Designing a minibinder against a Flavobacterium DUF3592 protein

How does a small helical protein grip a surface where oily, polar and charged groups lie side by side? This site on the DUF3592 domain-containing protein from Flavobacterium is built from strands and loops that mix aromatic rings with threonines, lysines and amides. Covering nonpolar surface is generally favorable, but a polar group that loses its water needs a new partner.

Target sequence: MTGVLYLMGLKSWNNRLKEIAFIKQDFGITKGIVTKKKTYKGHSVSLQYFVEGIFYEGKDGFDKKYQNDFEEGDSITIKYSRIKPELIINQFNTNY

Starting minibinder, 63 residues: MSDEERLEEIFRRMGPAPVFRAFLRGEPVSEDELVLAVAFYGVMSERVARRLVRRELRRRAAA

All structures and binding changes here come from computation, and none was measured in a laboratory.

At the start, the binder's third helix lays Leu36, Phe40 and Tyr41 against the target's strands. Val43 in the following binder loop meets target Tyr66 and Phe92, and binder Glu46 in the fourth helix pairs with target Lys31. Each step edits the binder, starting from the best design so far, and is judged against that design.

Step 1. How do alanine 17 to glutamate and phenylalanine 20 to tyrosine alter the interaction with the target?

Prediction: The interaction is enhanced, and both edits are kept. Binder Glu17, in a loop, rests on target Phe27 as alanine did, while position 20 in the second helix has no lasting contact either way. Elsewhere, binder Tyr41 gains packing against target Lys79, binder Pro16 and Pro18 leave target Phe27, and binder Leu36 leaves target Thr77. These shifts do not clearly explain the gain.

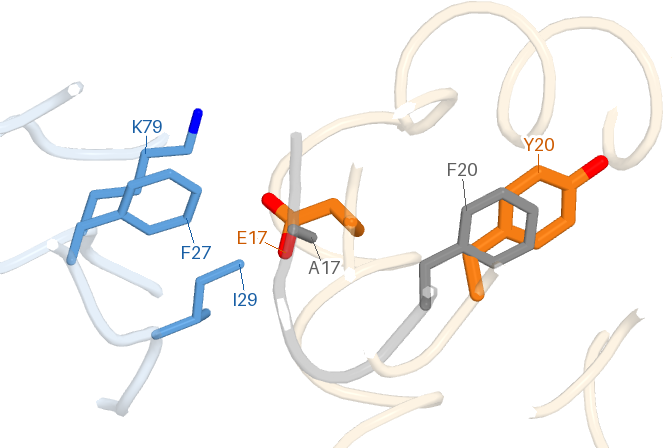
Alanine 17 to glutamate and phenylalanine 20 to tyrosine, with old side chains gray, new ones orange, and target Phe27, Ile29 and Lys79 blue. Each close-up shows one of several predicted models, with close polar atoms joined by dashes; the text goes by what most predictions agree on, which may be fewer bonds.

Step 2. Are alanine 39 to threonine and methionine 44 to serine tolerated without loss of affinity?

Prediction: No, much affinity is lost, and the edits are dropped. Both positions keep their backbone hydrogen bonds to target Gln91. Binder Thr39 now presses on target Thr77 and binder Leu36 reaches target Lys31, but binder Phe40 loses its backbone hydrogen bond to target Thr77. A branched threonine may sit poorly in the third helix, though the smaller loop residue at 44 could also be responsible.

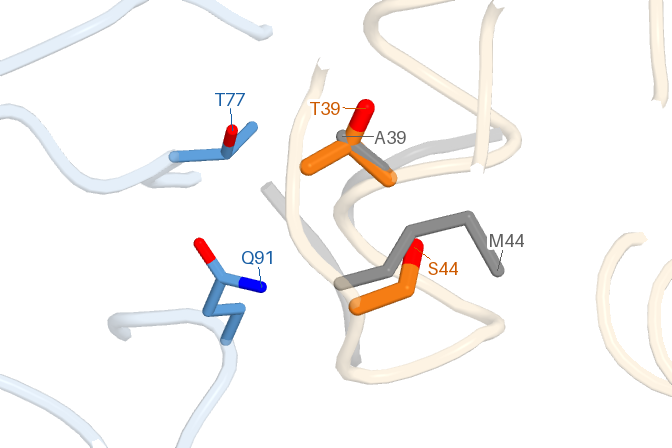
Alanine 39 to threonine and methionine 44 to serine, with target Thr77 and Gln91.

Step 3. Would alanine 37 to serine, valine 43 to asparagine and glutamate 56 to tyrosine disrupt binding?

Prediction: Yes, binding is weakened, so the edits are not kept. Binder Asn43 retains valine's packing against target Tyr66 and Phe92 and adds hydrogen bonds to that tyrosine and the target's Gln91 backbone. Binder position 37 in the third helix still only grazes target Ile29, and position 56 in the fourth has no stable contact before or after. The contacts do not account for the decline.

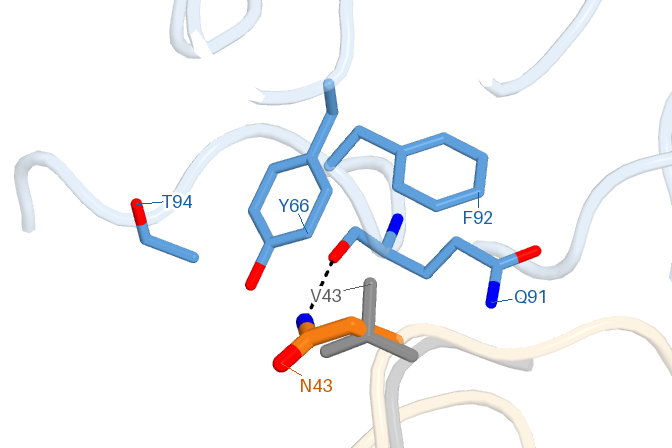
Valine 43 to asparagine, with target Tyr66, Gln91 and Phe92.

Step 4. What do glutamate 17 to proline and valine 43 to glycine do to the interaction?

Prediction: It is greatly diminished, and both edits are discarded. The binder can no longer be placed reliably, so its new contacts are unknown. Glycine removes the side chain that lay against target Tyr66 and Phe92 and may loosen its loop, while proline may constrain the loop beside target Phe27.

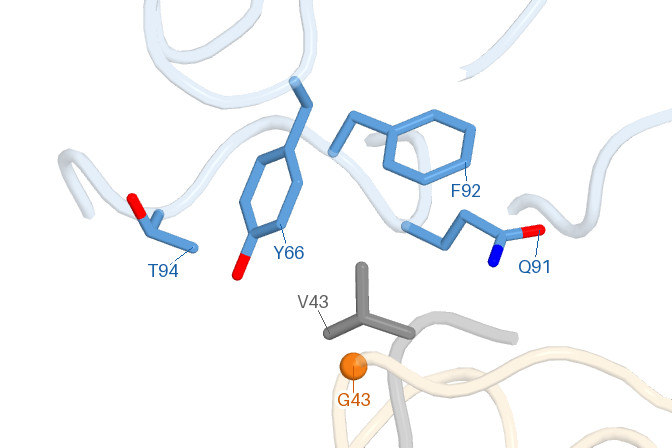
Valine 43 to glycine, with target Tyr66, Gln91 and Phe92.

Step 5. Can the binder take glutamate 17 to arginine, alanine 37 to leucine, phenylalanine 40 to histidine and valine 43 to lysine without losing affinity?

Prediction: No, affinity falls sharply, leaving no trustworthy bound structure, and nothing is kept. Binder Phe40 had nestled among target Thr77, Ile78, Lys79, Ile89, Asn90 and Gln91, a space that the smaller, more polar histidine probably fills less well. The new positive charges may also be unwelcome at a site bearing lysines.

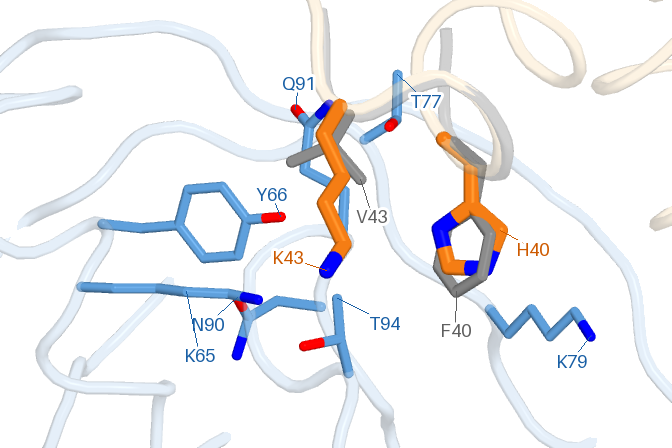
Phenylalanine 40 to histidine and valine 43 to lysine, overlaid on the earlier pose with target Tyr66, Thr77, Lys79 and Gln91.

Step 6. Would leucine 36 to glutamine, phenylalanine 40 to glutamine and tyrosine 41 to isoleucine disrupt binding?

Prediction: Yes, binding is severely disrupted, and the edits are rejected. Where the binder would sit is uncertain. Glutamines put polar amides where leucine covered target Thr30 and phenylalanine lay against the strands, and isoleucine cannot reproduce tyrosine's hydrogen bond to target Lys79. The third helix plausibly loses much of its grip.

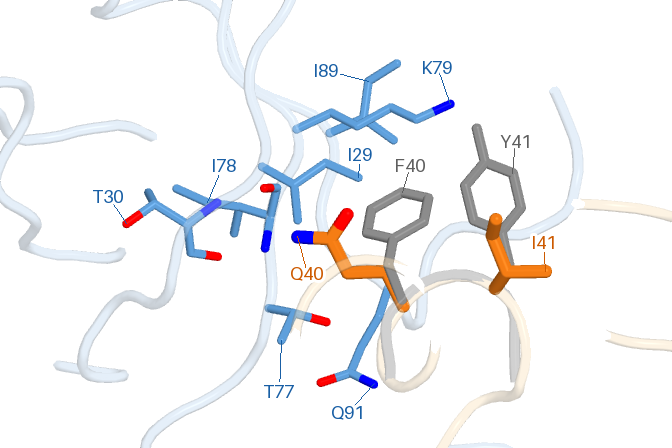
Phenylalanine 40 to glutamine and tyrosine 41 to isoleucine, overlaid on the earlier pose with target Ile29, Thr77, Lys79 and Ile89.

Step 7. How does the interaction respond to glutamate 17 to aspartate, alanine 37 to isoleucine and valine 43 to glycine?

Prediction: It is much weaker, with no dependable placement, and the best design so far stands. Glycine again takes away the side chain facing target Tyr66 and Phe92, which suggests that this contact matters. However, shortening the residue beside target Phe27 and adding bulk beside target Ile29 could also contribute.

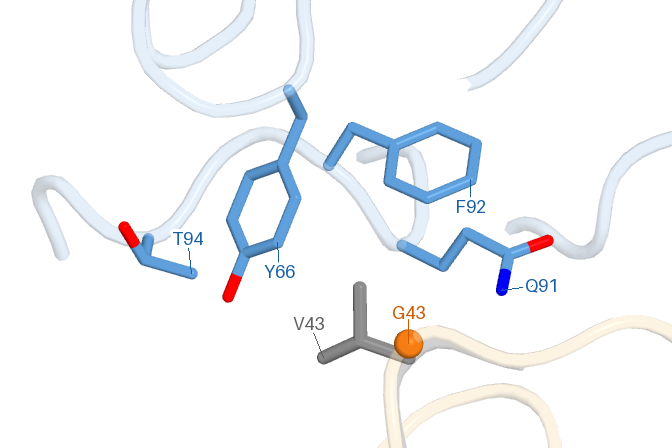
Valine 43 to glycine, with target Tyr66, Phe92 and Thr94.

Step 8. Is affinity preserved with glutamate 17 to aspartate, alanine 37 to valine and phenylalanine 40 to isoleucine?

Prediction: No, the loss is large, and the edits are set aside. The modelled complex is too uncertain to read. Isoleucine is hydrophobic but lacks the flat ring that reached target Ile78 and Ile89, so shape may matter at binder position 40. Valine and isoleucine also branch close to the backbone, which could strain the third helix.

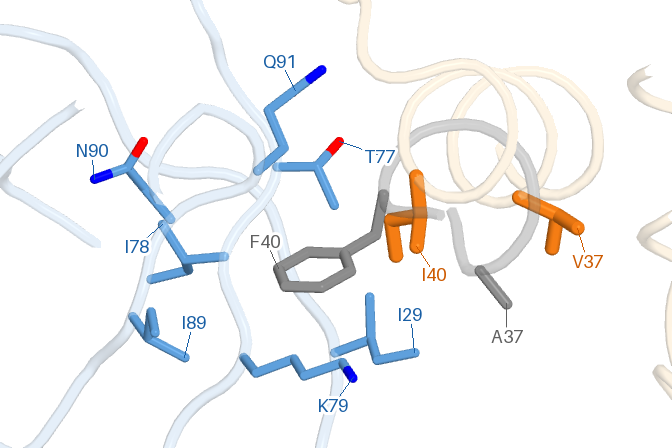
Phenylalanine 40 to isoleucine and alanine 37 to valine, with target Ile29, Thr77, Ile78 and Ile89.

Step 9. Would binding suffer from phenylalanine 40 to glutamate, tyrosine 41 to methionine, valine 43 to leucine and glutamate 46 to aspartate?

Prediction: Yes, it suffers heavily, no credible arrangement emerges, and the edits are dropped. Burying a charge in place of the binder's central ring is likely to be costly. Methionine lacks tyrosine's hydroxyl for bonding to target Lys79, and aspartate may be too short to keep the salt bridge with target Lys31.

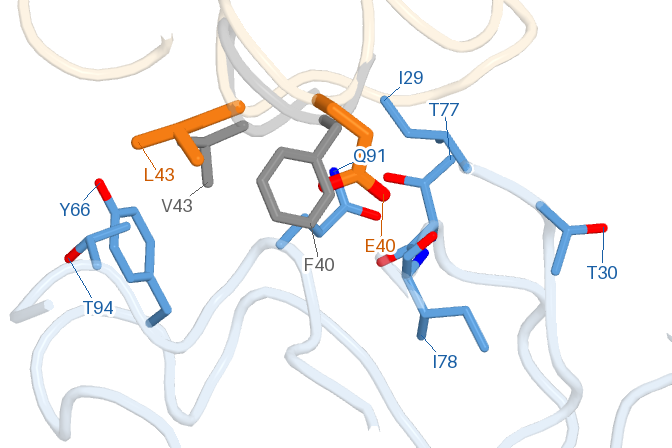
Phenylalanine 40 to glutamate and valine 43 to leucine, overlaid on the earlier pose with target Tyr66, Thr77, Ile78 and Gln91.

Step 10. How do arginine 21 to leucine, alanine 37 to serine, valine 43 to asparagine and valine 48 to arginine alter the interaction?

Prediction: The interaction is enhanced, and all four edits carry forward. Binder Asn43 still lies against target Tyr66 and Phe92, and its amide, unlike valine, offers hydrogen bonds, here to that tyrosine and the target's Gln91 backbone. Binder Ser37 only brushes target Ile29, and helical positions 21 and 48 make no persistent contact before or after.

Elsewhere, binder Glu17 gains a salt bridge with target Lys79 and binder Leu36 gains packing against target Lys31 and Thr77. Binder Phe40 loses its backbone hydrogen bond to target Thr77, so that bond appears dispensable. Because the same serine and asparagine featured in the poorer design of step 3, the accompanying edits seem to matter even without touching the target.

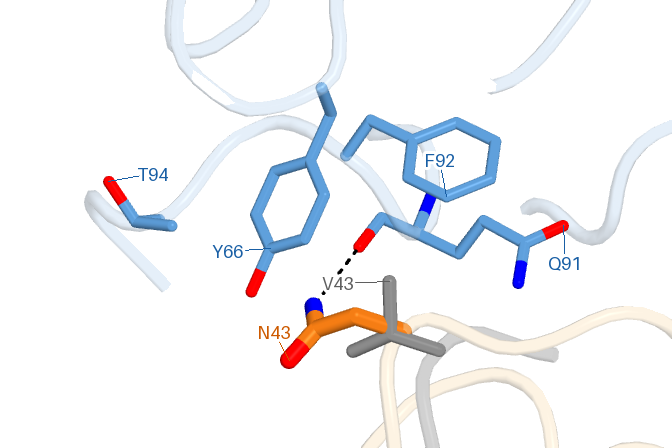
Valine 43 to asparagine, with target Tyr66, Gln91, Phe92 and Thr94.

Step 11. Are glutamate 17 to phenylalanine, leucine 36 to phenylalanine, serine 37 to leucine and phenylalanine 40 to tyrosine tolerated?

Prediction: No, affinity drops steeply, the binder's position becomes doubtful, and none is kept. Binder position 17 gives up the charge that paired with target Lys79. The other edits all enlarge the helix face lying against target Ile29, Thr77 and their neighbors, so crowding is a reasonable guess.

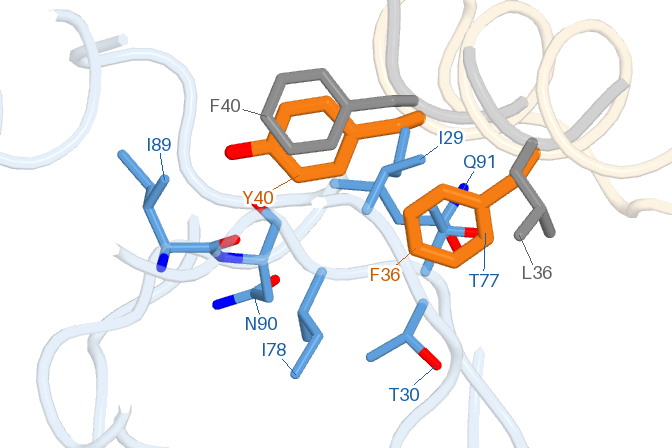
Phenylalanine 40 to tyrosine and leucine 36 to phenylalanine, overlaid on the earlier pose with target Ile29, Thr30, Thr77 and Ile89.

Step 12. Would alanine 39 to asparagine and methionine 44 to leucine disrupt binding?

Prediction: Yes, binding is badly disrupted, with no reliable fit, and the pair is discarded. Both original residues bonded to target Gln91 through their backbones. The replacements have the same backbone groups, so the harm may come from altered geometry where the third helix runs into the loop.

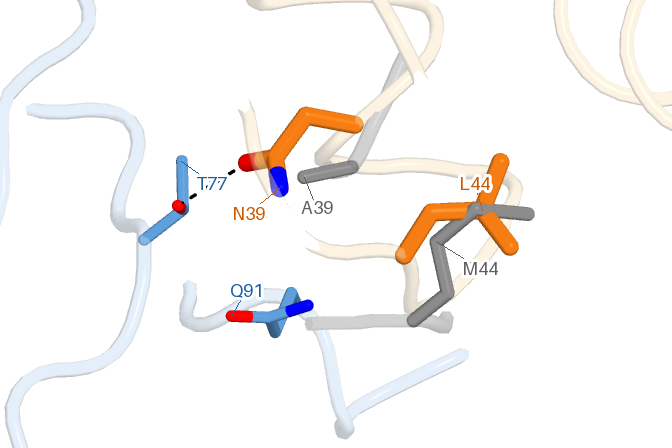
Alanine 39 to asparagine and methionine 44 to leucine, with target Thr77 and Gln91.

Step 13. What happens to the interaction with proline 16 to aspartate, leucine 24 to valine and leucine 57 to isoleucine?

Prediction: It is enhanced, and this becomes the best design so far. The edits lie in a loop, the second helix and the fourth helix, respectively, and none of the old or new residues holds a steady contact with the target. An effect on the binder's shape or charge is possible, but the contacts offer no explanation.

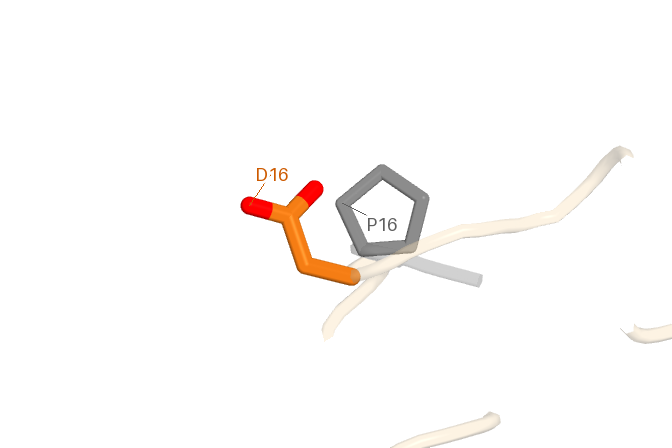
Proline 16 to aspartate, with no target residue near enough to draw.

Step 14. Does affinity survive serine 37 to proline, asparagine 43 to aspartate and glutamate 46 to phenylalanine?

Prediction: No, much of it is lost, the bound arrangement is unresolved, and the edits are rejected. Proline may distort the third helix near target Ile29. Aspartate lacks asparagine's hydrogen bond donor beside target Tyr66 and Gln91, and phenylalanine cannot form a salt bridge with target Lys31. Any of these could contribute.

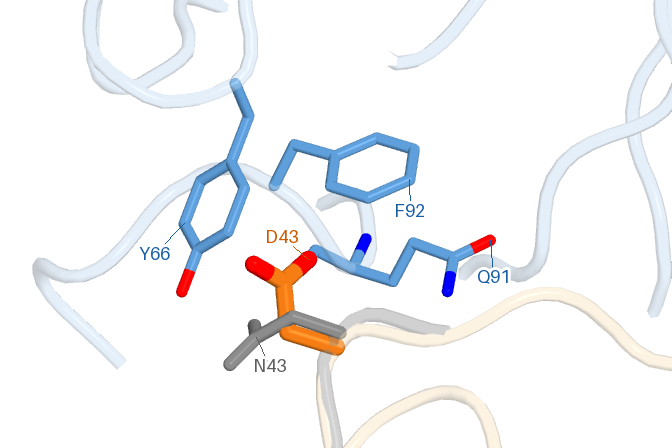
Asparagine 43 to aspartate, overlaid on the earlier pose with target Tyr66, Gln91 and Phe92.

Step 15. Would glutamate 17 to arginine, serine 37 to leucine and asparagine 43 to lysine disturb binding?

Prediction: Yes, binding is far weaker, and the edits are dropped. Binder Arg17 loses both the packing against target Phe27 and the salt bridge with target Lys79. Binder Lys43 keeps asparagine's other contacts but loses the hydrogen bond to target Tyr66. Binder Leu37 now packs against target Phe27 and Ile29, yet this apparently does not make up for the lost polar pairings.

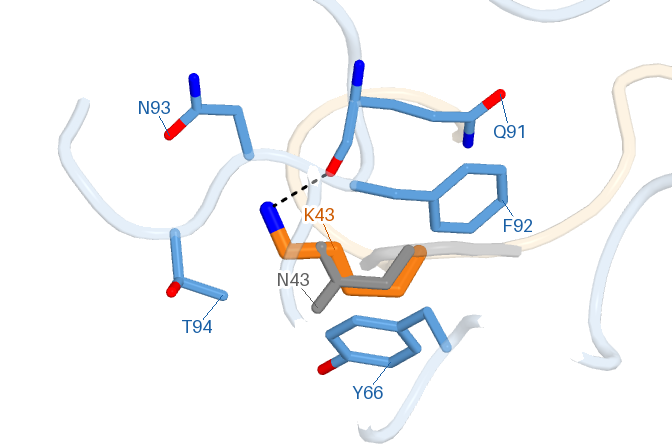
Asparagine 43 to lysine, with target Tyr66, Gln91 and Phe92.

Step 16. How do glutamate 33 to proline, phenylalanine 40 to methionine and glutamate 46 to leucine alter the interaction?

Prediction: It is greatly diminished, no convincing complex emerges, and the edits are not kept. Flexible methionine may not match the ring's fit against the target's strands and Tyr96, and leucine has no charge to offer target Lys31. Binder position 33 only skimmed target Ile29, though proline there could affect the third helix.

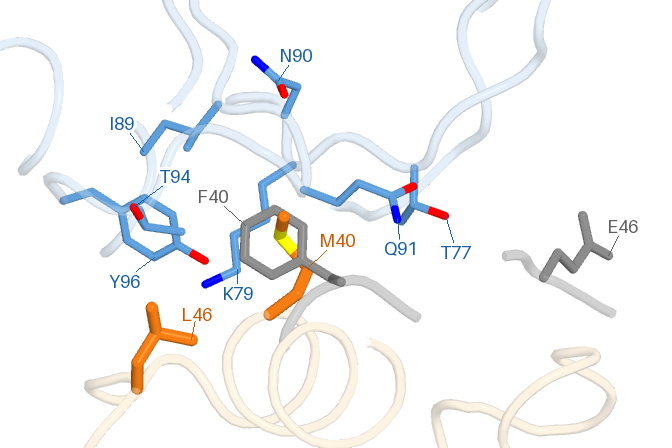
Phenylalanine 40 to methionine and glutamate 46 to leucine, with target Thr77, Lys79, Ile89 and Tyr96.

The best design overall comes from step 13 and includes the edits of steps 1 and 10. It is predicted to bind far better than the starting design, with a confidently modelled interface.

Final sequence: MSDEERLEEIFRRMGDEPVYLAFVRGEPVSEDELVLSVAFYGNMSERRARRLVRREIRRRAAA

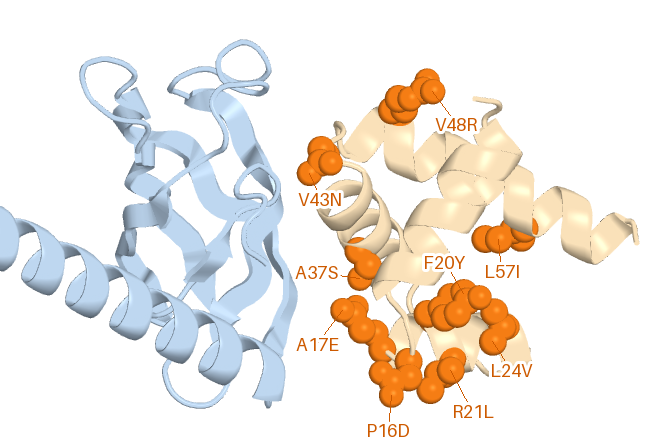
The final complex, with the target pale blue, the binder pale orange and side chains that differ from the start as orange spheres.

What does this target want from a binder? The predictions favor a helix with phenylalanine at 40 against the target's strands, leucine at 36 across target Ile29, Thr30, Lys31 and Thr77, and tyrosine at 41 bonded to target Lys79. Around this core, binder glutamates at 17 and 46 pair with target Lys79 and Lys31, respectively. A neutral amide at binder position 43 combines aromatic packing with hydrogen bonds, while binder Ala39 and Met44 hold target Gln91 through their backbones.

The predictions disfavor designs that replace binder Phe40, Ala39 or Met44, remove either glutamate, put glycine or a charge at 43, or add bulk or proline at 37. These edits always came in groups, so each individual preference is an inference. Positions outside the interface also deserve attention, since editing only those improves predicted binding in step 13.